The site on this ASCH domain-containing protein from the Terrabacteria group posed a problem of mixed chemistry. Its strands and helices offered hydrocarbon surface, but interspersed with charged and polar side chains that are costly to bury without a partner. The binder was a 118-residue nanobody, numbered sequentially, as was the target. All structures and effects on binding came from prediction, and none was measured.

Target sequence: MVAINFKAQFADAVASGKKRQTIRKRSKKTPSPGQTLQLYTGQRTKSSRLLKEMTCLTVQDVVITDDSLIDELVLTLDGKRSLFTEARAIALADGFDSLASMRDFFKDLYGLPFEGVLIRW

Starting nanobody: QVQLQESGGGLVQAGGSLRLSCAASAASLDDYVMGWYRQAPGKERAAAAAALPDGTTFAADSVKGRFTISRDNAKNTVYLQMNSLKPEDTAVYYCAAFHLYRGLETYWGQGTQVTVSS

Predicted complex (target, then binder):
């Protein structure tokens, strides 16, 4: 089993099944396909709750970069560059309102370029 | 555009076996993950098994060693062999497809009922 915590802003979408993916830093706790995921919010607080248990479906390498020449976010999955429309779709599926809001979230939290994994269930 | 049609569901006694089939209607299934999901009464729909484009397969922990997915790309068909069936495997089983890189949408079949009696 692998526990994954979600910020409050994503918790309802995870609980409802509308959000079925997340982008994270790679770590020793990164799940493998077939493993059970325990999806939490408020972990390590009095408000901690399990949203649902799901099966990890895929884990893809993701790179998020800024392209200053076109003022656009570039997203690469397993070394394959996403088209703009594909990147926007990934941002929406991840729970962001737009590609720009995903860029700002990852830029503010980690800086760009960001390297990690896209986990889907 | 992918259209999926399941077949092979039915009633089976505990300890028995079933083989589900899913025919896919698409120009190419390159880069698609093909999978079987199940939804038991009162439960969320969850992955039971999947086959990746590179031929890698997996099964959920709850069915490992009992369920085997395979795909025949020449026939655009994916199969789920279910052995040693238990009453808790009773569910509607859905074939699913999603593109690894396009990221928008999972295509679903209509579902086929599997009922395992004790």
């Amino acid at each position: 089993m692998v526990a994954i915590n979600f910020k409050a802003q994503f918790a309802d979408a995870v609980a409802s099944g509308k959000k079925r993916q997340t982008i994270r830093k790679r770590s020793k706790k990164t799940p493998s396909p077939g493993q059970t995921l325990q999806l939490y919010t408020g972990q390590r607080t009095k408000s901690s709750r399990l949203l649902k248990e799901m099966t990890c479906l895929t884990v893809q390498d993701v790179v998020i970069t800024d392209d200053s020449l076109i003022d656009e976010l570039v997203l690469t999955l397993d070394g394959k560059r996403s088209l703009f429309t594909e990147a926007r779709a990934i941002a929406l599926a991840d729970g962001f309102d737009s590609l720009a809001s995903m860029r700002d979230f990852f830029k503010d939290l980690y800086g760009l370029p960001f390297e990690g994994v896209l986990i889907r269930w | 555009q992918v259209q999926l049609q399941e077949s092979g569901g039915g009633l089976v006694q505990a300890g028995g076996s079933l083989r589900l089939s899913c025919a896919a209607s698409a120009a190419s299934l390159d880069d698609y993950v093909m999978g079987w999901y199940r939804q038991a009464p009162g439960k969320e729909r969850a992955a039971a098994a999947a086959a990746l484009p590179d031929g890698t397969t997996f099964a959920a922990d709850s069915v490992k060693g009992r369920f085997t997915i395979s795909r025949d790309n020449a026939k655009n068909t994916v199969y789920l062999q279910m052995n040693s069936l238990k009453p808790e495997d009773t569910a509607v089983y859905y074939c699913a497809a999603f593109h690894l890189y396009r990221g928008l949408e999972t295509y679903w079949g209509q579902g086929t009922q599997v009922t395992v009696s004790s």

Initially, the binder's Asp31 and Glu44 formed salt bridges with target Lys80 and Lys52, and its Phe58 and Phe98 lay against target Leu57. Its third hypervariable loop, CDR3, also reached target Gln60, Leu77 and Glu86. Each mutant was built on the incumbent, the best design up to that point, and compared with it. All edits were to the binder.

## Mutant 1: positions 28 and 106

With Ser28Asn and Thr106Asp, predicted affinity rose sharply, and the mutant became the incumbent. Position 28, in CDR1, had no lasting target contact before or after. In CDR3, Asp106 formed a salt bridge with target Arg20 where threonine had lacked a partner. The pose also shifted, and binder Asp61 hydrogen-bonded to the backbone of target Thr36. Charge pairing was a plausible contributor, although neither edit was tested alone.

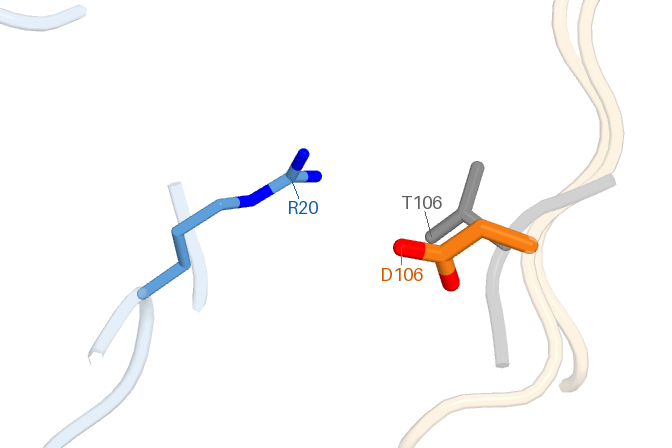
Thr106Asp beside Arg20, with the old side chain gray, the new one orange and target residues blue. Only one of the repeated predictions is pictured each time, with dashes for its possible hydrogen bonds; the text counts only contacts that most of the models share.

## Mutant 2: position 98

Phe98Ile helped predicted binding and was carried forward. Both side chains rested on target Leu57, but with isoleucine, binder Asp31 regained its salt bridge to target Lys80 and binder Tyr101 its contact with target Leu77. The smaller, branched residue may have let CDR3 settle more comfortably.

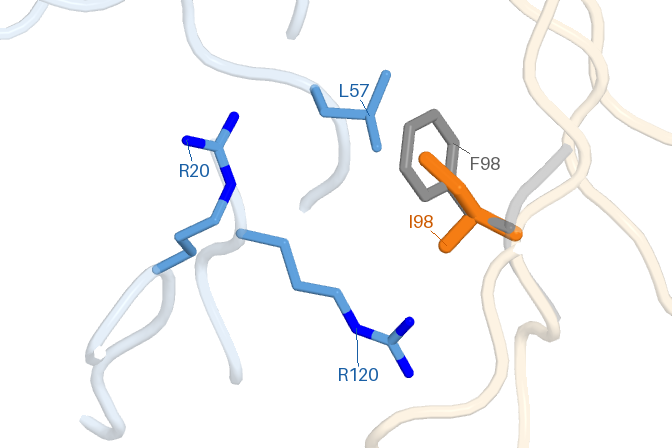
Phe98Ile with target Arg20, Leu57 and Arg120.

## Mutant 3: position 102

Carrying Arg102Tyr, the binder was predicted to be weaker than the incumbent. Arginine had lain against target Glu86, and tyrosine kept that contact while adding Ala89. The extra helical surface perhaps failed to repay the loss of a positive charge near the glutamate.

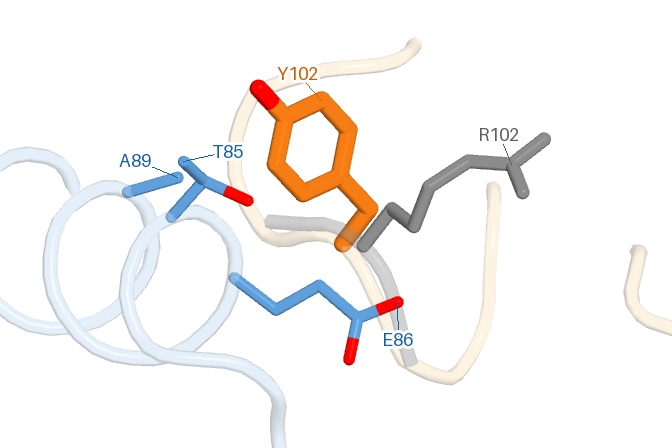
Arg102Tyr with target Thr85, Glu86 and Ala89.

## Mutant 4: positions 54 and 102

The binder with Asp54Asn and Arg102Tyr fell far short of the incumbent in the model. Tyr102 spread along target Thr85, Glu86 and Ala89. Position 54, in CDR2, made no persistent contact as either residue, so the contacts did not explain the larger deficit.

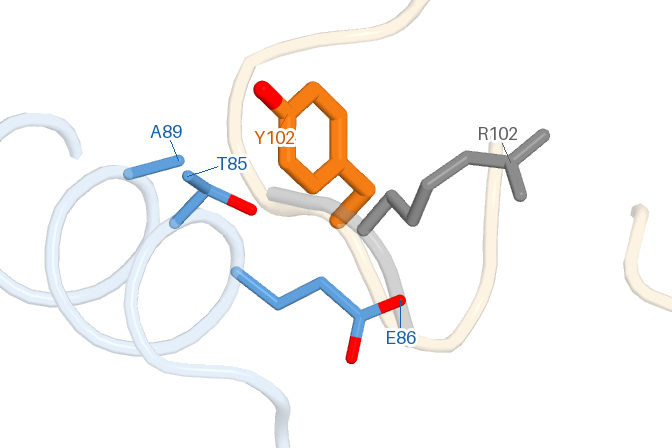
Arg102Tyr with target Thr85, Glu86 and Ala89.

## Mutant 5: positions 59 and 100

Ala59Pro with Leu100Lys read as a loss in predicted affinity. Position 59 only grazed target Gly34 in either form. Lys100 gained a salt bridge with target Asp78 and kept leucine's backbone hydrogen bond to Gln60, but lost the one to Arg120. Binder Asp31 and Tyr101 also released target Lys80 and Leu77, respectively, apparently offsetting the new ion pair.

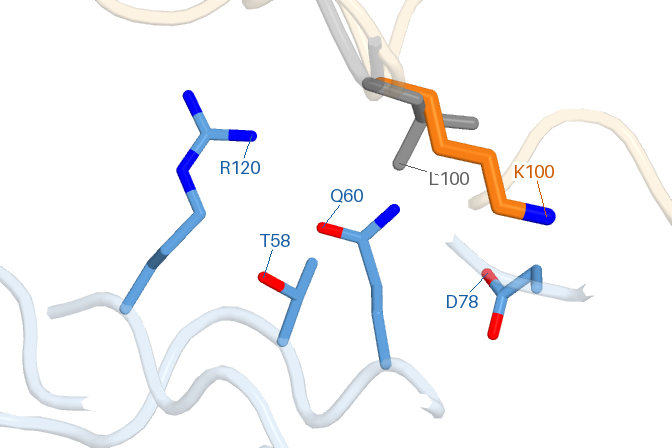
Leu100Lys with target Gln60, Asp78 and Arg120.

## Mutant 6: positions 56, 98 and 102

Together, Thr56Ile, Ile98Phe and Arg102Tyr were predicted to weaken binding greatly. Position 56 remained without a stable partner, the restored Phe98 touched target Leu57 and Thr58, and Tyr102 hydrogen-bonded to target Glu86. Reversing the favorable edit at 98 probably contributed to the loss.

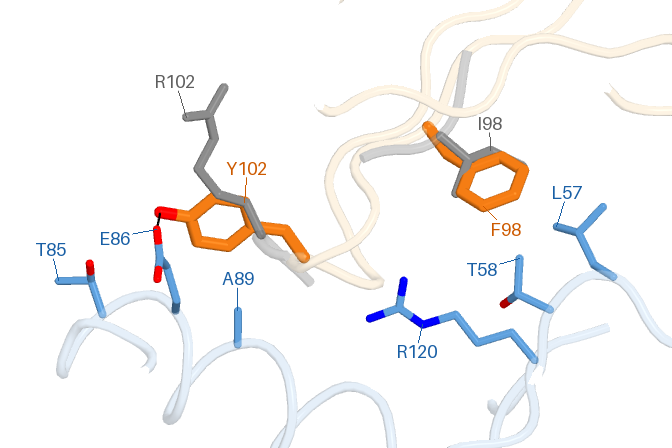
Arg102Tyr and Ile98Phe with target Leu57, Thr58, Glu86 and Ala89.

## Mutant 7: positions 54, 56 and 102

With Asp54Asn, Thr56Ile and Arg102Tyr, computed affinity fell steeply. Neither CDR2 position engaged the target, and Tyr102 again hydrogen-bonded to target Glu86. Such a bond must compete with water and may have been a poor substitute for arginine's charge.

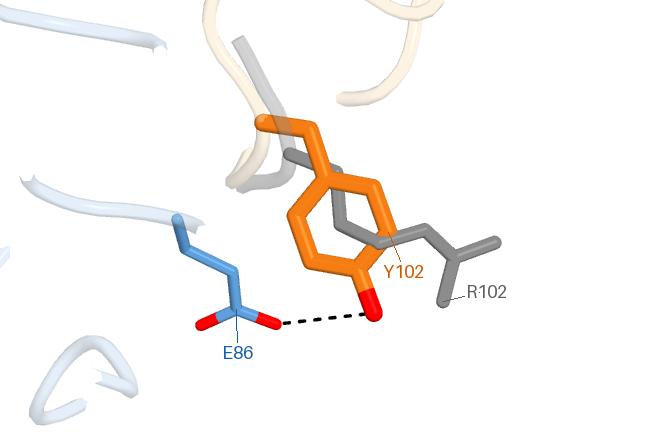
Arg102Tyr beside target Glu86.

## Mutant 8: positions 100 and 104

Leu100Ser with Leu104Ile strongly hindered modelled binding. Ser100 kept the backbone hydrogen bond to target Gln60 but not to Arg120. Leu104 had rested on target Ala89 and Ala93, whereas isoleucine merely brushed Glu86 and Ala89. Binder Asp31 also lost target Lys80. Either edit could have unsettled CDR3.

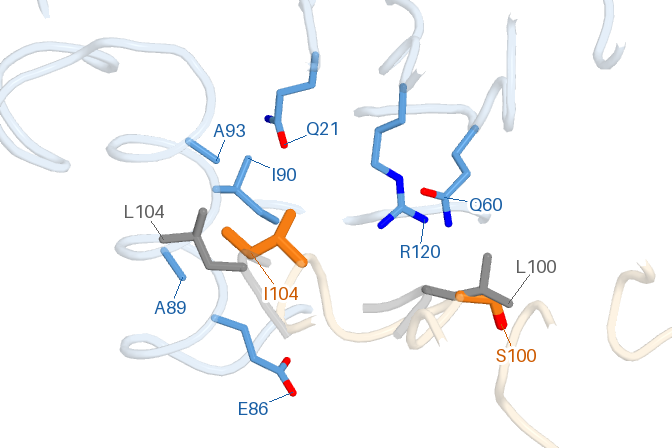
Leu100Ser and Leu104Ile with target Gln60, Ala89, Ala93 and Arg120.

## Mutant 9: position 30

Carrying Asp30Ser, the binder was predicted to be about as strong as the incumbent, which stayed in place. Neither residue held a target contact, so removing this CDR1 charge presumably cost little.

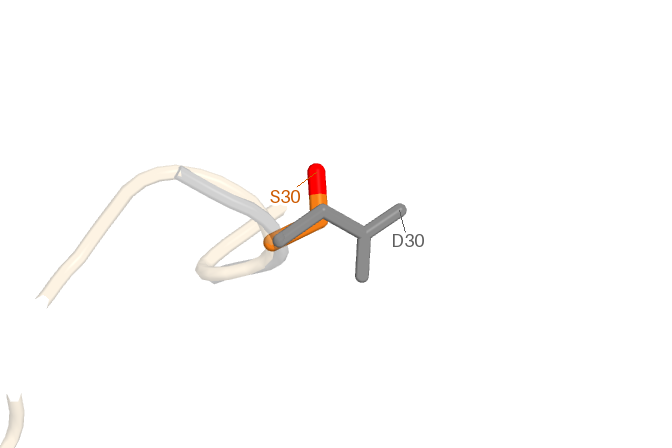
Asp30Ser, with no target residue close enough to draw.

## Mutant 10: position 104

The binder with Leu104Trp roughly matched the incumbent in predicted affinity and was not retained. The indole only skimmed target Ala89 and lost Ala93. Binder Leu100 gave up its backbone hydrogen bond to target Arg120, while binder Asp61 gained a bond to target Thr36, and these changes may have balanced.

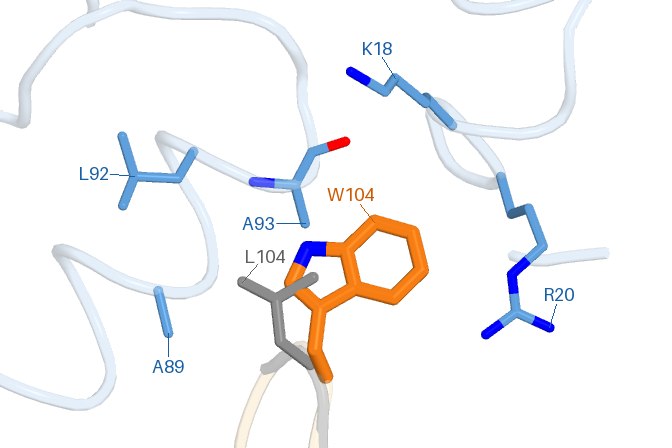
Leu104Trp with target Arg20, Ala89, Leu92 and Ala93.

## Mutant 11: position 104

Leu104Phe likewise made no real difference to predicted affinity and was set aside. The ring lay on target Ala89 without reaching Ala93, and binder Leu100 again lost its bond to target Arg120. Aromatic bulk seemed tolerated here but unrewarded.

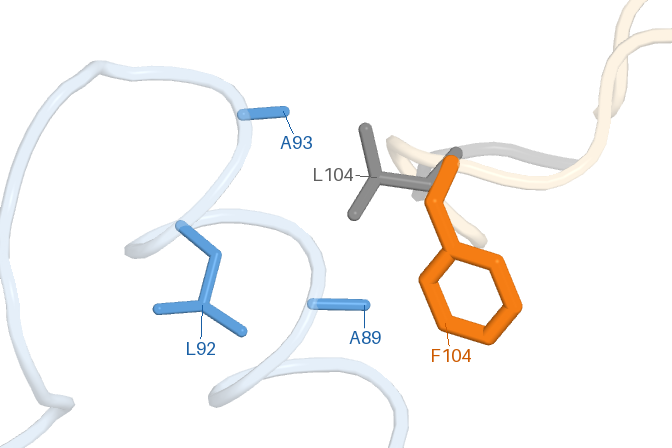
Leu104Phe with target Ala89, Leu92 and Ala93.

## Mutant 12: positions 58, 100 and 102

The combination of Phe58Met, Leu100Asp and Arg102Lys was predicted to weaken binding. Flexible Met58 extended phenylalanine's contact with target Pro33 to Gly34, Thr55 and Leu57, and Lys102 stayed against target Glu86. Asp100, however, lost both backbone hydrogen bonds. Binder Ile98 left target Leu57, and binder Asp31 and Tyr101 left target Lys80. New contacts from binder Leu52 to target Thr58 and binder Tyr101 to target Ile90 apparently did not compensate.

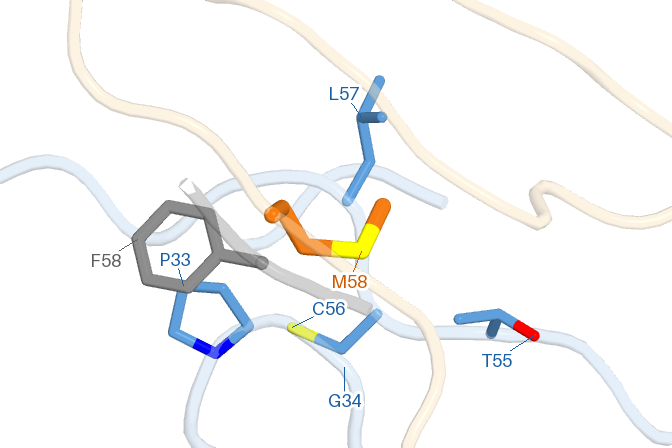
Phe58Met with target Pro33, Gly34, Thr55 and Leu57.

## Mutant 13: positions 30, 56 and 102

With Asp30Ser, Thr56Ile and Arg102Tyr, predicted affinity rose, and all three edits entered the incumbent. Positions 30 and 56 still had no lasting contacts, but Tyr102 sat quite differently. It left target Glu86, nestled among Leu77, Ala89, Ile90 and Leu118, and both touched and hydrogen-bonded to Gln21 and Arg120. A greasy pocket with polar partners suits a ring tipped with a hydroxyl.

Binder Glu44 additionally engaged target Arg20 and Met54, and binder Asp61 bonded to target Thr36, while binder Asp31 and Leu104 lost target Lys80 and Ala93. Since Arg102Tyr alone had been unfavorable, the gain appeared to depend on the combination. The contacts did not reveal why the ring moved.

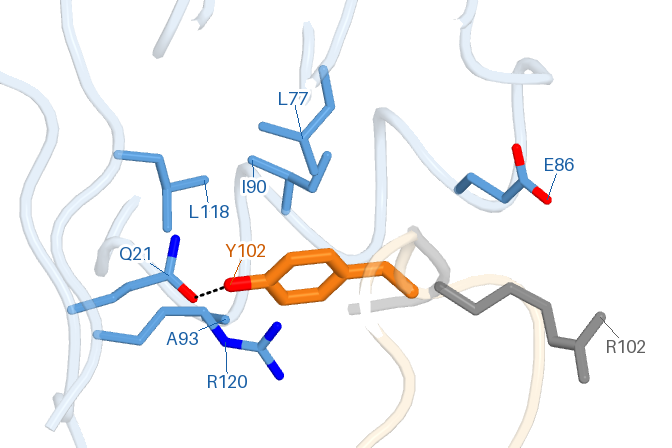
Arg102Tyr with target Gln21, Leu77, Ile90, Leu118 and Arg120.

## Mutant 14: position 103

Gly103Asp hindered predicted binding. Glycine had scarcely met target Glu86, whereas aspartate pressed a second negative charge against it. Repulsion was the likely cause, perhaps compounded by lost backbone flexibility.

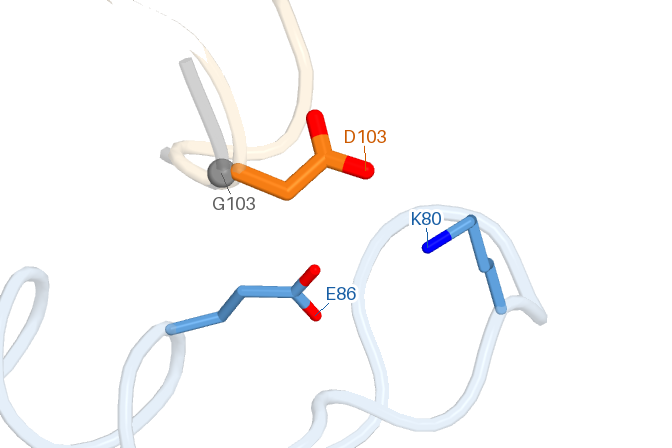
Gly103Asp with target Lys80 and Glu86.

## Mutant 15: position 101

Carrying Tyr101Phe, the binder was predicted to be far weaker than the incumbent. The ring still lay on target Leu77 and Lys80, so local contacts did not explain the hydroxyl's value. Elsewhere, binder Tyr102 touched target Glu86 again, binder Tyr37 lost target Leu57, and binder Glu44 lost target Arg20 and Met54, suggesting that the framework had loosened.

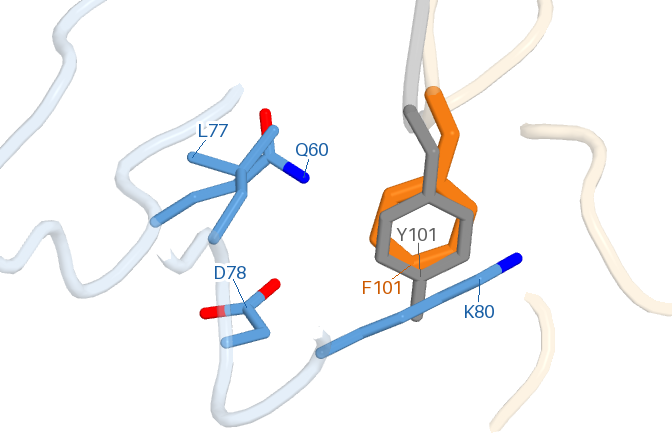
Tyr101Phe with target Gln60, Leu77, Asp78 and Lys80.

## Mutant 16: position 58

The binder with Phe58Ile badly underperformed the incumbent in the model. Isoleucine kept target Pro33 and Leu57 but lost Gly34, and the pose shifted. Binder Leu52, Leu100 and Tyr101 found new contacts, but the same Tyr37 and Glu44 contacts disappeared as in mutant 15. A flat ring may have seated the binder on this patch better than a branched chain.

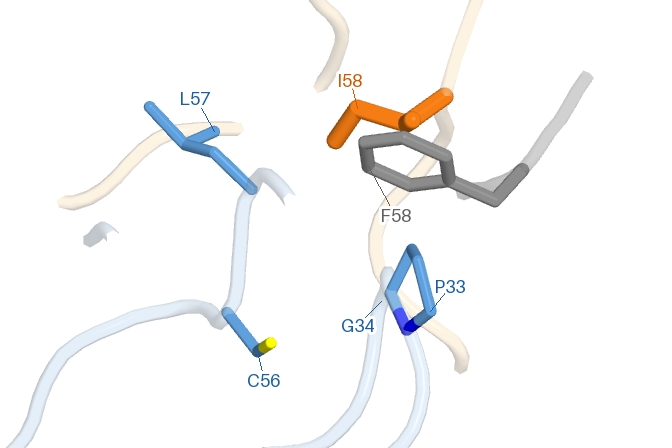
Phe58Ile with target Pro33, Gly34, Cys56 and Leu57.

## Mutant 17: positions 100 and 102

Leu100Met with Tyr102Phe read as a large loss in predicted affinity. Met100 kept the backbone hydrogen bond to target Gln60, and both it and binder Tyr101 added one to target Arg120. Phe102, lacking a hydroxyl, lost the bonds to target Gln21 and Arg120 and moved toward Lys80, Arg81, Ser82 and Glu86. Binder Tyr37 and Glu44 released target Leu57 and Arg20. The hydroxyl may have anchored the ring, although this edit was not isolated.

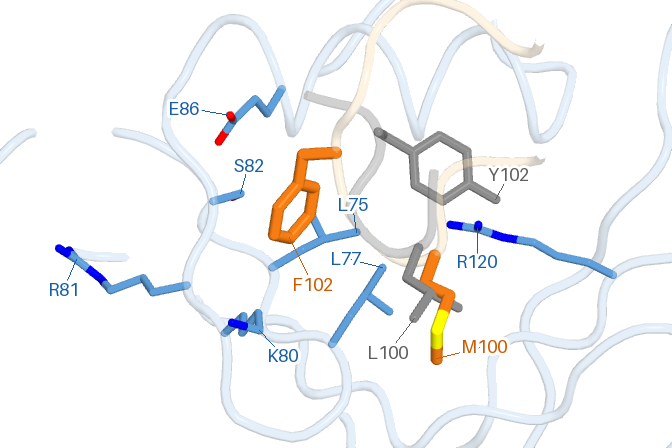
Tyr102Phe and Leu100Met with target Leu77, Lys80, Glu86 and Arg120.

## What the predictions favored

Mutant 13 was the best design overall, with a confidently modelled interface and far stronger predicted binding than the start. It carried Ser28Asn, Asp30Ser, Thr56Ile, Phe98Ile, Arg102Tyr and Thr106Asp.

Final nanobody: QVQLQESGGGLVQAGGSLRLSCAASAANLSDYVMGWYRQAPGKERAAAAAALPDGITFAADSVKGRFTISRDNAKNTVYLQMNSLKPEDTAVYYCAAIHLYYGLEDYWGQGTQVTVSS

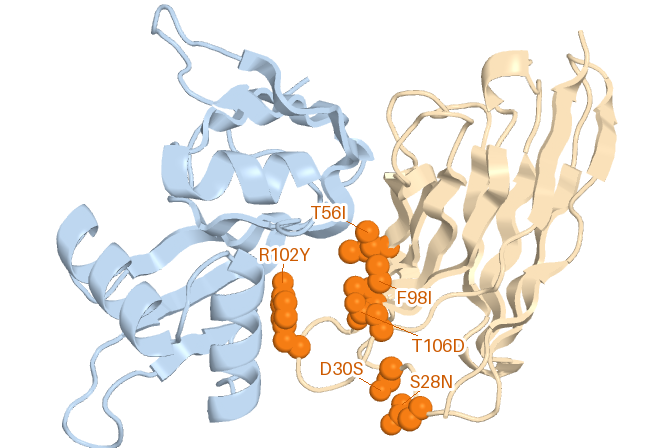
The final complex, with the target pale blue, the binder pale orange and side chains that differ from the start as orange spheres.

The predictions favored hydrophobic cover for target Leu57, supplied by binder Tyr37, aromatic Phe58 and compact Ile98. They favored tyrosine at binder position 101, against target Leu77 and Lys80, and at 102, provided that it reached the pocket by target Gln21, Ile90 and Arg120. Acidic partners suited target Arg20 and Lys52, a role finally filled by binder Glu44 rather than Asp106. Binder Asp61 hydrogen-bonded to target Gly34 and Thr36, and the backbones of binder Arg45, Ala47, His99 and Leu100 secured target Arg20, Thr55, Arg120 and Gln60, respectively.

The predictions argued against an acid at binder position 103 near target Glu86, isoleucine at 58 and removal of either CDR3 tyrosine hydroxyl at 101 or 102. Binder Leu100 seemed safest left alone, although it was only replaced alongside other edits, and larger rings at 104 brought no expected benefit.